The surface we are looking at is a helical patch, mostly leucine, isoleucine and alanine, with several charged and polar residues alongside. It belongs to our target, the protein HGH1 homolog from Sordariomycetes, and a 79-residue minibinder is modelled across it.

Here is the target, possibly a single domain of the protein: MPTELEELVGFIADPKPEIRALATEHLIPYSTSQPDIFKVESYKPVKNLKLLIRDNPKIAEHVITILINLAADRDVLEILATDDKFLDEILRQIIVSKRIHYSVPMS

And here is the starting binder: MTAVERVLRALKKAFEELVADEGDSSMELTAEGVRRALERMRRVAERSPDEDKRRRAGIVVGFLEIMLEILEEEERRAA

Folding the sequences together gives this model.
């Protein structure tokens, strides 16, 4: 039987957005206190988090917070820094926000 | 070292975009340069009238804080 934490990490990839949102929200403190749970299965949780950067705004916000916290872990930092698509995606979230002043803001 | 440099180059681009309307937008990739950029980015995160810009600046602040710790540790080991 998987631990509660192992189940939570598995829900990062859940097909239901409500489940992904809850999982990413609750994983935030563990990204600081227990970064090793994100390294399992050859960093599969980190790879899944990368895919969620483009998810709906609530999930993306949680995911970016987790990734910031994980950057303090040198092993995870190496994975993130050597993934060119990850750096491009983070830059998109920061730089290519909205240029459309008259439309609904992205958040 | 290489990981930090790659992340810092990305953060430099983000910093320059977020402060482009404030004039001097340079960011040096040293601990001192990162510390100065961090101070400016915190002000953007706190003071910008644009909520989306404040949020984006907050992301940059988070990453810069982590990178600064790493750079300062590297400087102490090199001394």
């Amino acid at each position: 039987m998987p631990t509660e934490l192992e189940e939570l990490v598995g829900f990062i990839a859940d097909p239901k957005p409500e489940i992904r949102a809850l999982a990413t929200e609750h994983l935030i403190p563990y990204s600081t206190s227990q970064p090793d749970i994100f390294k399992v299965e050859s960093y599969k949780p980190v790879k899944n988090l990368k895919l969620l950067i483009r998810d709906n705004p609530k999930i993306a916000e949680h995911v970016i917070t987790i990734l910031i916290n994980l950057a303090a872990d040198r092993d995870v930092l190496e994975i993130l820094a050597t993934d060119d698509k990850f750096l491009d995606e983070i830059l998109r979230q920061i730089i290519v926000s909205k240029r459309i002043h008259y439309s609904v803001p992205m958040s | 070292m290489t990981a930090v440099e790659r992340v810092l180059r990305a953060l430099k681009k983000a910093f320059e975009e977020l402060v482009a309307d404030e004039g001097d937008s340079s960011m040096e990739l040293t601990a001192e340069g990162v510390r100065r950029a961090l101070e400016r980015m915190r002000r953007v995160a706190e003071r910008s009238p644009d909520e989306d810009k404040r949020r984006r600046a907050g992301i940059v602040v988070g990453f810069l804080e982590i990178m600064l710790e790493i750079l300062e540790e590297e400087e102490r080991r090199a001394a």

Every structure, gain and loss you will meet is a computational estimate, with nothing measured.

The binder's first helix runs from target Leu77 and Ala81 toward Leu91 and Ile95. Its third helix covers target Ile64, Ile68, Ala71 and Ile94. Each variant makes several replacements in the running best binder, so we can seldom say which one matters.

## Positions 3 and 60

Combining p.Ala3Met and p.Val60Phe leaves us with a weaker predicted binder. Binder Ala3, in the first helix, rests against target Leu77 and Glu78, while Val60, in the third, meets target Ile94. Both replacements add bulk and may crowd the interface, but the variant cannot be placed reliably enough to tell.

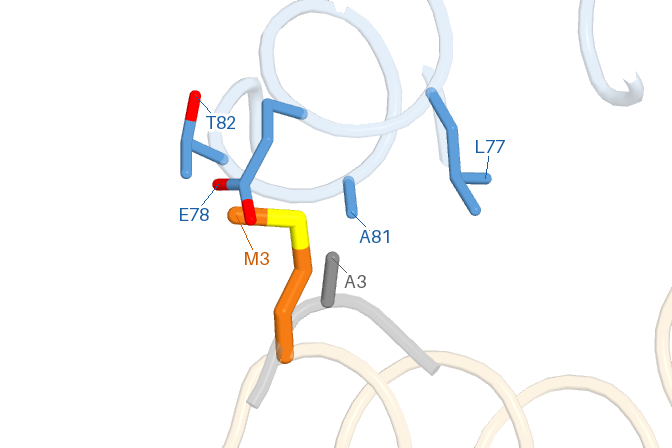
Here p.Ala3Met is overlaid on the earlier pose, old side chain gray and new orange, with target Leu77, Glu78 and Ala81 in blue. Dashes in these pictures mark polar contacts in a single prediction; some don't hold up in repeat predictions, and the text doesn't count them.

## Positions 3, 59 and 70

Compared with the running best, p.Ala3Leu, p.Ile59Phe and p.Ile70Met produce looser predicted binding. Binder Ile59 lies against target Ile64 and Ile94, and binder Ile70 grazes target Arg74 and Leu77. The new arrangement is uncertain, though a ring at 59 or leucine at 3 may need more room than is available.

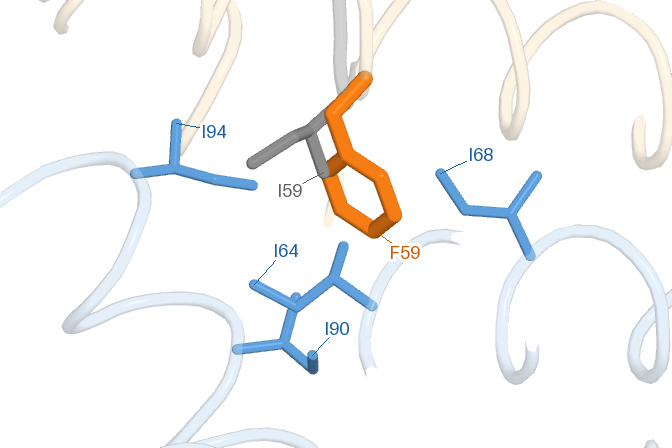
We see p.Ile59Phe on the earlier pose, with target Ile64, Ile68 and Ile94.

## Positions 13, 56 and 59

The p.Lys13Thr, p.Arg56Leu and p.Ile59Leu variant is expected to engage the target less strongly. Binder Lys13 touches target Leu91, and binder Arg56 hydrogen-bonds to the backbone of target Ile94. A leucine side chain cannot make that bond, threonine has less reach, and position 59 changes shape. With no dependable pose, we cannot separate these effects.

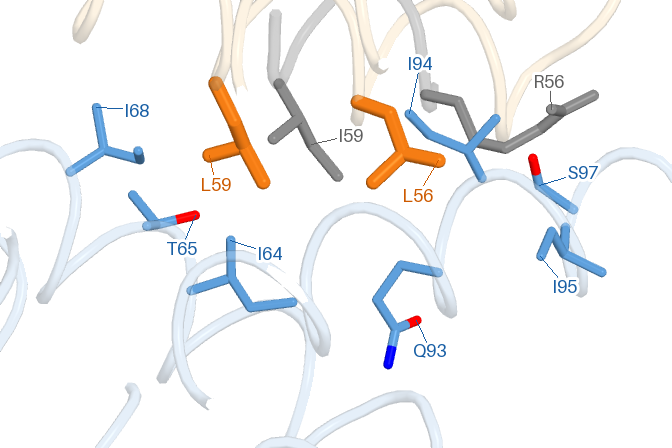
Both p.Arg56Leu and p.Ile59Leu appear with target Ile64, Ile94 and Ser97.

## Positions 14 and 63

Computed affinity following p.Ala14Ser and p.Phe63Gln turns out lower. Binder Ala14 meets target Ile94, and binder Phe63 nestles among target Leu67, Ile68, Ala71 and Ile90. The new contacts are unresolved, but polar groups plausibly suit these oily neighbours poorly.

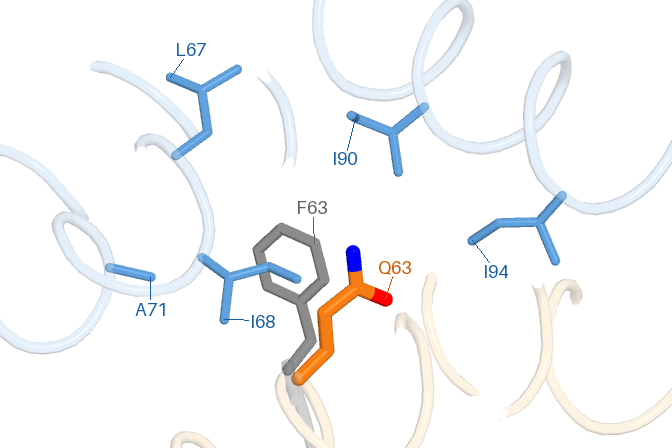
The earlier pose carries p.Phe63Gln beside target Leu67, Ile68, Ala71 and Ile90.

## Positions 3 and 52

The short version for p.Ala3Val with p.Asp52Thr: worse predicted binding. Valine adds a branch beside target Leu77 and Glu78, and threonine removes a negative charge next to target Lys98. Either could hurt, and no clear pose emerges to decide between them.

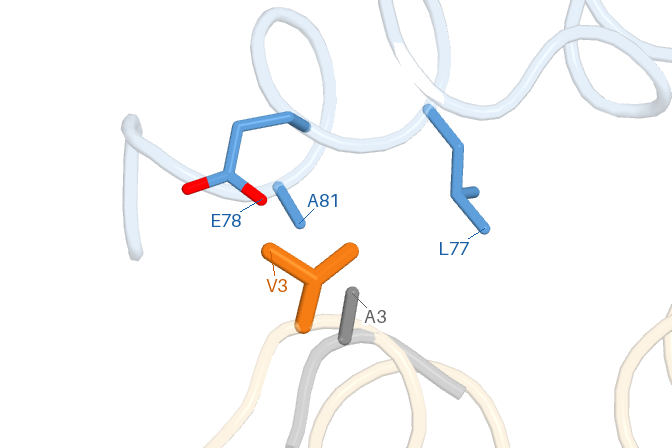
This is p.Ala3Val with target Leu77, Glu78 and Ala81.

## Positions 56, 63 and 70

With p.Arg56His, p.Phe63Gln and p.Ile70Leu in place, the binder is predicted to underperform the running best. It gives up the arginine that bonds to target Ile94 and the ring against target Ile68, whereas position 70 has little contact to lose. Its placement is unreliable, although glutamine at 63 is again a suspect.

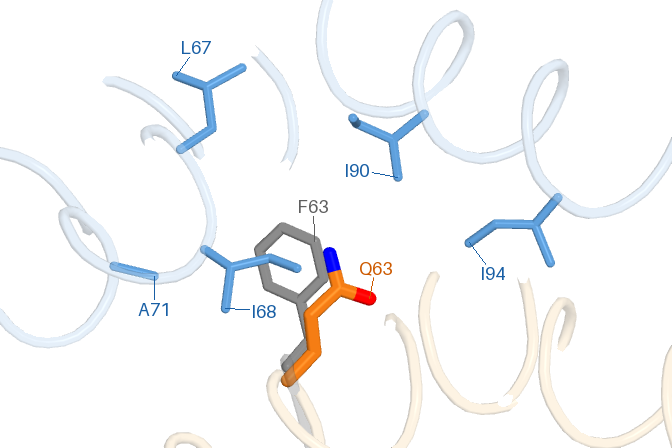
Target Ile68, Ala71 and Ile90 accompany p.Phe63Gln, overlaid on the earlier pose.

## Positions 10, 26 and 56

Together, p.Ala10His, p.Ser26Glu and p.Arg56Ala leave us with a stronger predicted binder. Where binder Ala10 reaches only target Leu91, histidine also reaches target Leu87 and Asp88. Binder Ala56 gives up arginine's backbone hydrogen bond and settles against target Ile95, while binder Ala14 and Val60 lose their packing with target Ile94. Loop position 26 has no lasting contact before or after.

Histidine's wider coverage may outweigh those losses, though it is not tested alone. We carry all three replacements forward.

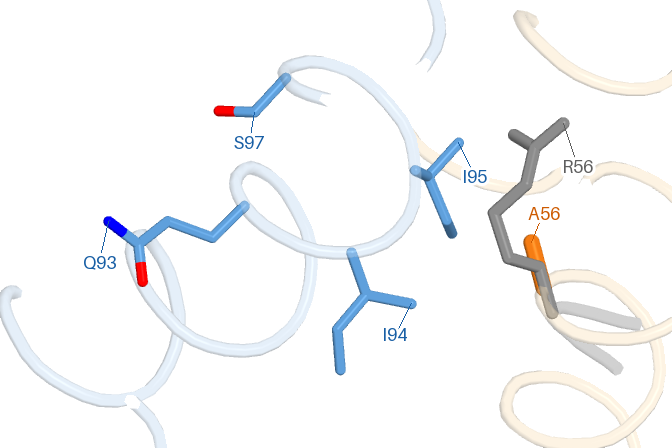
Here p.Arg56Ala appears with target Ile94, Ile95 and Ser97.

## Positions 4 and 60

Against this new running best, p.Val4Ser and p.Val60Ile produce much looser modelled binding. The two binder valines only brush target Leu77 and Ile95, respectively. Such light contacts do not explain so large a loss, and the variant has no trustworthy pose.

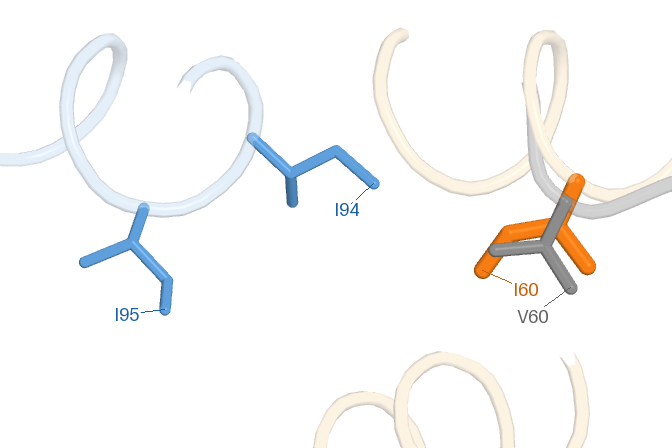
We see p.Val60Ile with target Ile94 and Ile95.

## Positions 17 and 67

The p.Glu17Lys and p.Met67Tyr variant is predicted to engage the target far less strongly. Binder Glu17 skims target Ile95, and binder Met67 leans on target Leu77. Reversing a charge or swapping a flexible chain for a rigid ring could disturb the fit, but the resulting geometry is unclear.

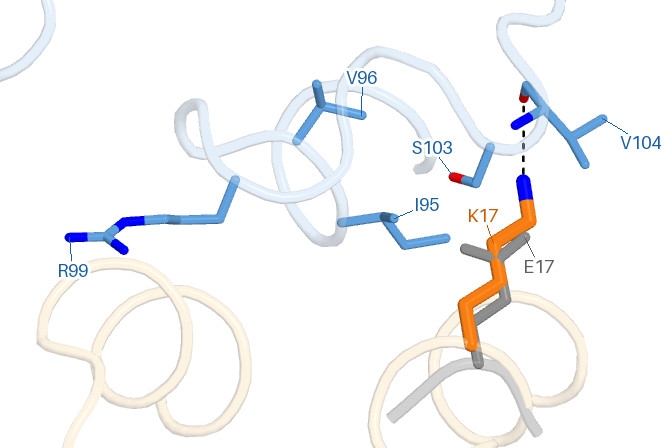
This view shows p.Glu17Lys with target Ile95, Val96 and Arg99.

## Positions 64 and 66

Predicted affinity following p.Leu64Ile and p.Ile66Leu turns out much lower. Binder Leu64 has no persistent target contact, while Ile66 lies on target Ala71 and Ala72. Both replacements merely move a branch, so shape may matter, although we have no reliable complex to inspect.

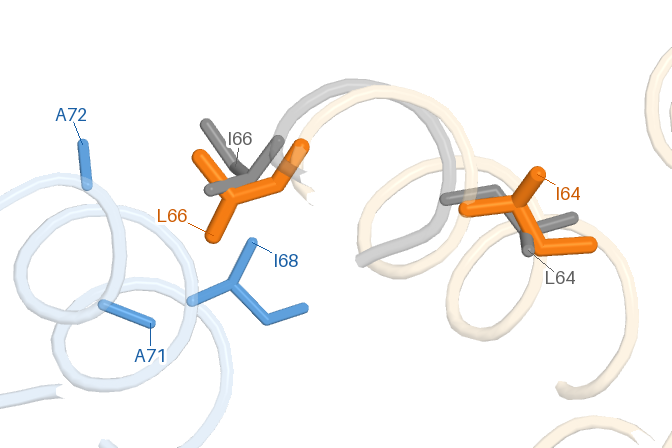
Both p.Ile66Leu and p.Leu64Ile appear with target Ile68, Ala71 and Ala72.

## Positions 3, 6 and 7

In short, for p.Ala3Tyr, p.Arg6Phe and p.Val7Met, we expect much worse binding. This stretch of the first helix covers target Leu77, Glu78, Ala81 and Leu87, with binder Arg6 forming a salt bridge to target Asp84. The variant finds no convincing pose. Phenylalanine cannot keep that charge pairing, and larger residues at 3 and 7 may crowd the surface.

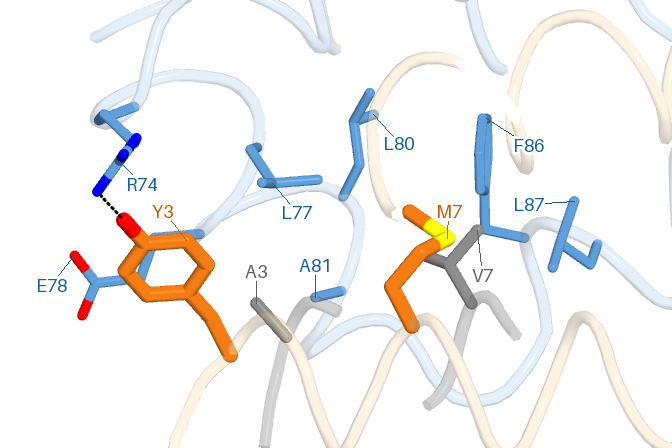
Target Leu77, Ala81 and Leu87 are drawn with p.Ala3Tyr and p.Val7Met.

## Positions 4, 7 and 18

With p.Val4Ala, p.Val7Ile and p.Leu18Arg, the binder falls far below the running best in predicted binding. Position 4 shrinks near target Leu77, position 7 grows against target Ala81 and Leu87, and a charge replaces the leucine touching target Ile95. That charge may be poorly accommodated, but the new contacts are unknown.

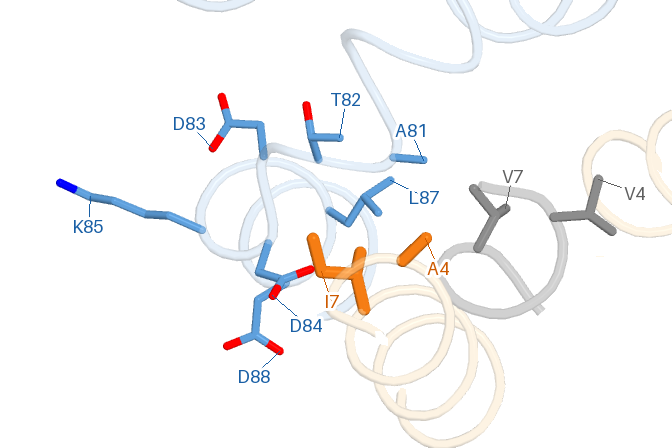
The earlier pose carries p.Val7Ile and p.Val4Ala, with target Ala81, Asp84 and Leu87.

## Positions 62 and 66

The pair p.Gly62Arg and p.Ile66Leu leaves a weaker binder in the prediction. Binder Gly62 hardly reaches target Ile68, whereas arginine hydrogen-bonds to target Asn69. Binder Arg55 also gains a salt bridge to target Glu61. However, binder Leu66 keeps target Ala72 while losing Ala71, and binder Ile59 leaves target Ile64. New polar contacts, then, do not guarantee a net gain.

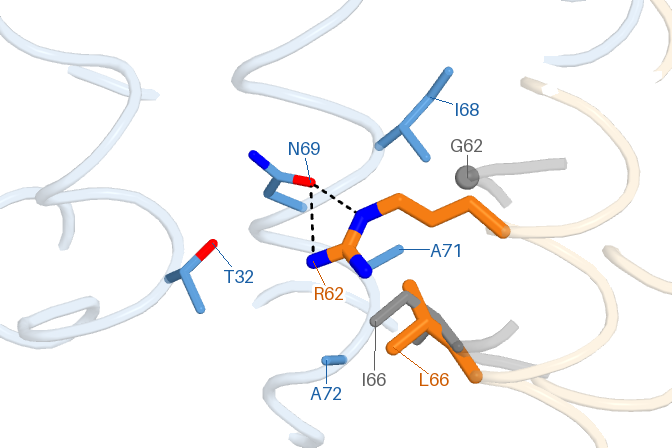
Here are p.Ile66Leu and p.Gly62Arg with target Asn69, Ala71 and Ala72.

## Positions 7, 52 and 63

Compared with the running best, p.Val7Phe, p.Asp52Glu and p.Phe63Leu produce far looser computed binding. A ring arrives at the position facing target Ala81 and Leu87, and another departs from target Ile68 and Ile90. Position 52, just within reach of target Lys98, keeps its charge. Mismatched sizes seem plausible, though the pose is unsettled.

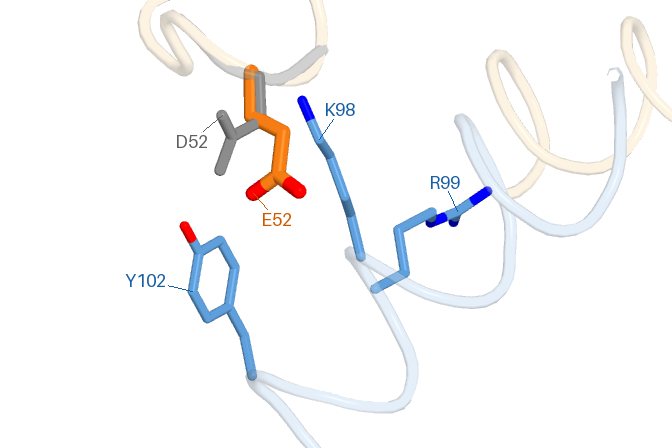
We see p.Asp52Glu on the earlier pose, with target Lys98, Arg99 and Tyr102.

## Positions 52 and 63

The p.Asp52Phe and p.Phe63Tyr variant is modelled as engaging the target much less strongly. It removes an acid near target Lys98 and adds a hydroxyl to the ring against target Ile68 and Ile90. Without a credible placement, the cause stays open.

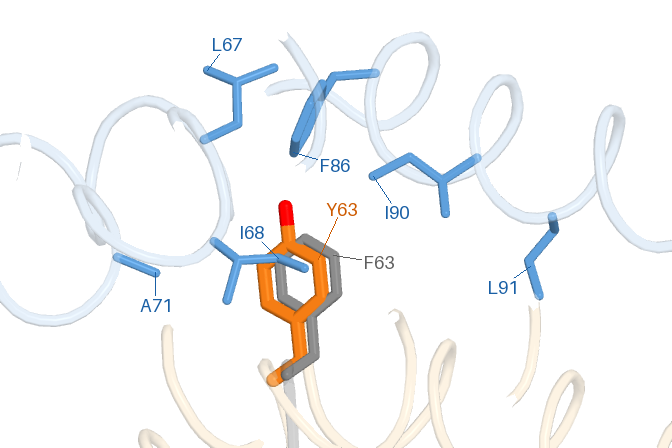
This is p.Phe63Tyr with target Ile68, Ala71 and Ile90.

## Positions 14 and 63

Expected affinity following p.Ala14Gln and p.Phe63Tyr turns out lower. Binder position 14 trades a glancing contact with target Ile95 for packing against target Leu91. The tyrosine keeps target Ile68 and Ile90, adds target Leu67 and Ala71, and hydrogen-bonds to the backbone of that Ile68. These richer contacts do not explain the loss; perhaps burying polar groups costs more than it returns.

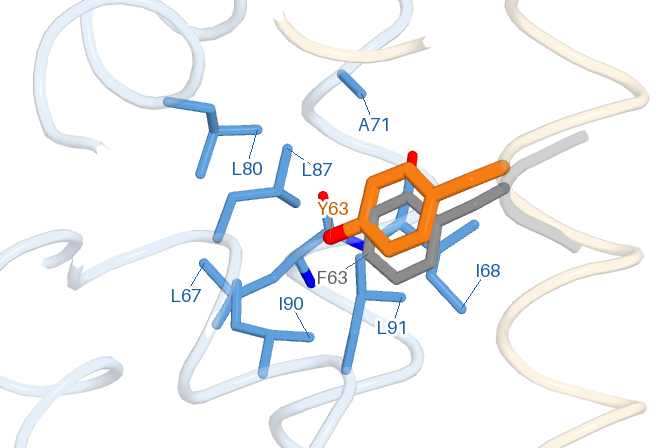
Target Leu67, Ile68, Ala71 and Ile90 are shown with p.Phe63Tyr.

## Positions 53 and 62

The short version for p.Lys53Arg with p.Gly62Arg: much better predicted binding. Binder Arg62 again replaces glycine's faint contact with a hydrogen bond to target Asn69, while position 53 makes no consistent contact either way. Binder His10 picks up target Asp84, and binder Phe63 gains target Leu91. Binder Ile66 exchanges target Ala71 for Ile68, and binder Ile59 loses target Ile64.

Recall that Arg62 alongside Leu66 is a predicted loss. Keeping isoleucine may let the new bond pay off, or Arg53 may help indirectly. Both replacements join the running best.

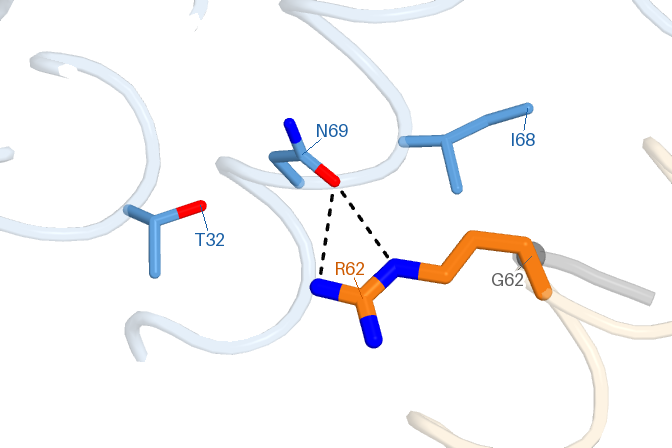
Here p.Gly62Arg appears with target Thr32, Ile68 and Asn69.

## Positions 2 and 66

With p.Thr2Ser and p.Ile66Leu in place, the binder is predicted to underperform the running best by a wide margin. Loop position 2 has no stable contact in either form. Binder position 66 keeps target Ala72 but trades target Ile68 for Ala71. Binder Val7 loses target Leu87, and binder Asp52 leaves target Lys98 for a salt bridge with target Arg99. All three variants containing Leu66 lose, suggesting that isoleucine's shape fits better.

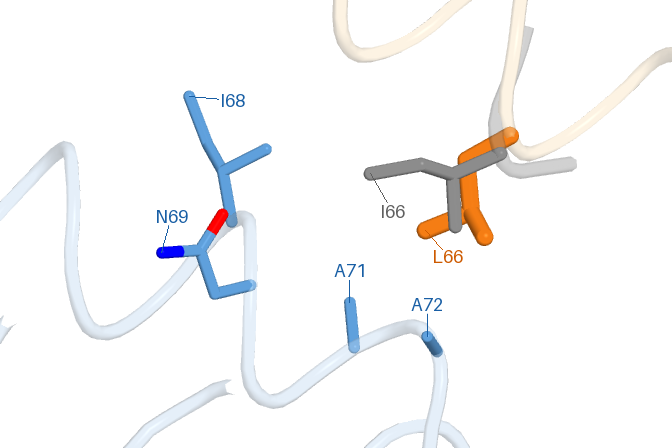
We see p.Ile66Leu with target Ile68, Ala71 and Ala72.

## Positions 3, 29 and 64

Combining p.Ala3Leu, p.Leu29Glu and p.Leu64Ile leaves a far weaker predicted binder. Of the original residues, only binder Ala3 steadily meets the target, at Leu77 and Glu78. Crowding there is possible, as is disruption of the binder's own fold, but the pose is too doubtful to say.

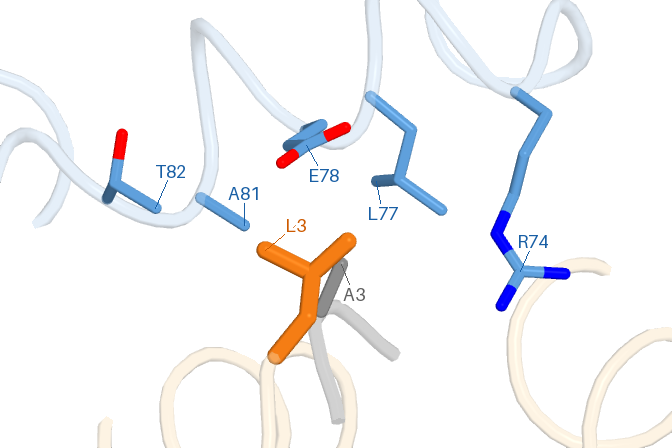
This view shows p.Ala3Leu with target Leu77, Glu78 and Ala81.

## What this surface asks for

Our overall best carries p.Ala10His, p.Ser26Glu, p.Lys53Arg, p.Arg56Ala and p.Gly62Arg. It is predicted to bind far better than the start, with a confidently modelled interface.

Here is its sequence: MTAVERVLRHLKKAFEELVADEGDSEMELTAEGVRRALERMRRVAERSPDEDRRRAAGIVVRFLEIMLEILEEEERRAA

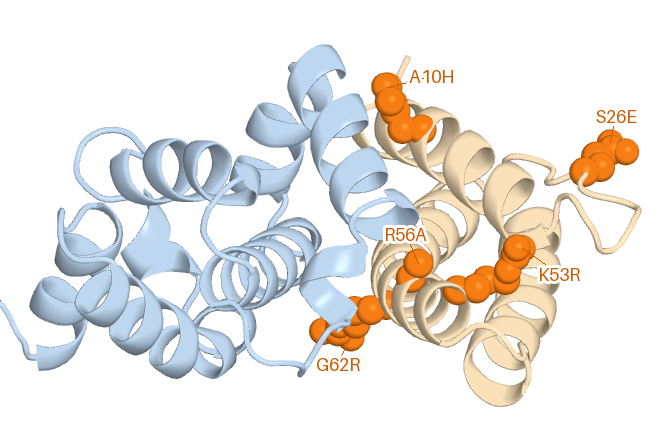
The whole complex shows the target in pale blue, the binder in pale orange, and side chains that differ from the start as orange spheres.

On the binder's first helix, the predictions favor compact Ala3 and Val7 against target Leu77, Ala81 and Leu87. They also favor His10, whose polar ring can both pack against target Leu87 and Leu91 and hydrogen-bond to target Asp88.

On the third helix, they favor small Ala56 and hydrophobic Ile59 against target Ile94, then Phe63, Ile66 and Met67 over target Ile68, Ala71, Ala72, Leu77 and Leu91. Long, charged binder side chains supply the polar links: Arg55 to target Glu61, and Arg62 to target Asn69.

Remembering that no replacement is tested alone, we can read the predictions as discouraging extra bulk at binder positions 3, 7 and 60, leucine at 66, and glutamine, leucine or tyrosine in place of Phe63.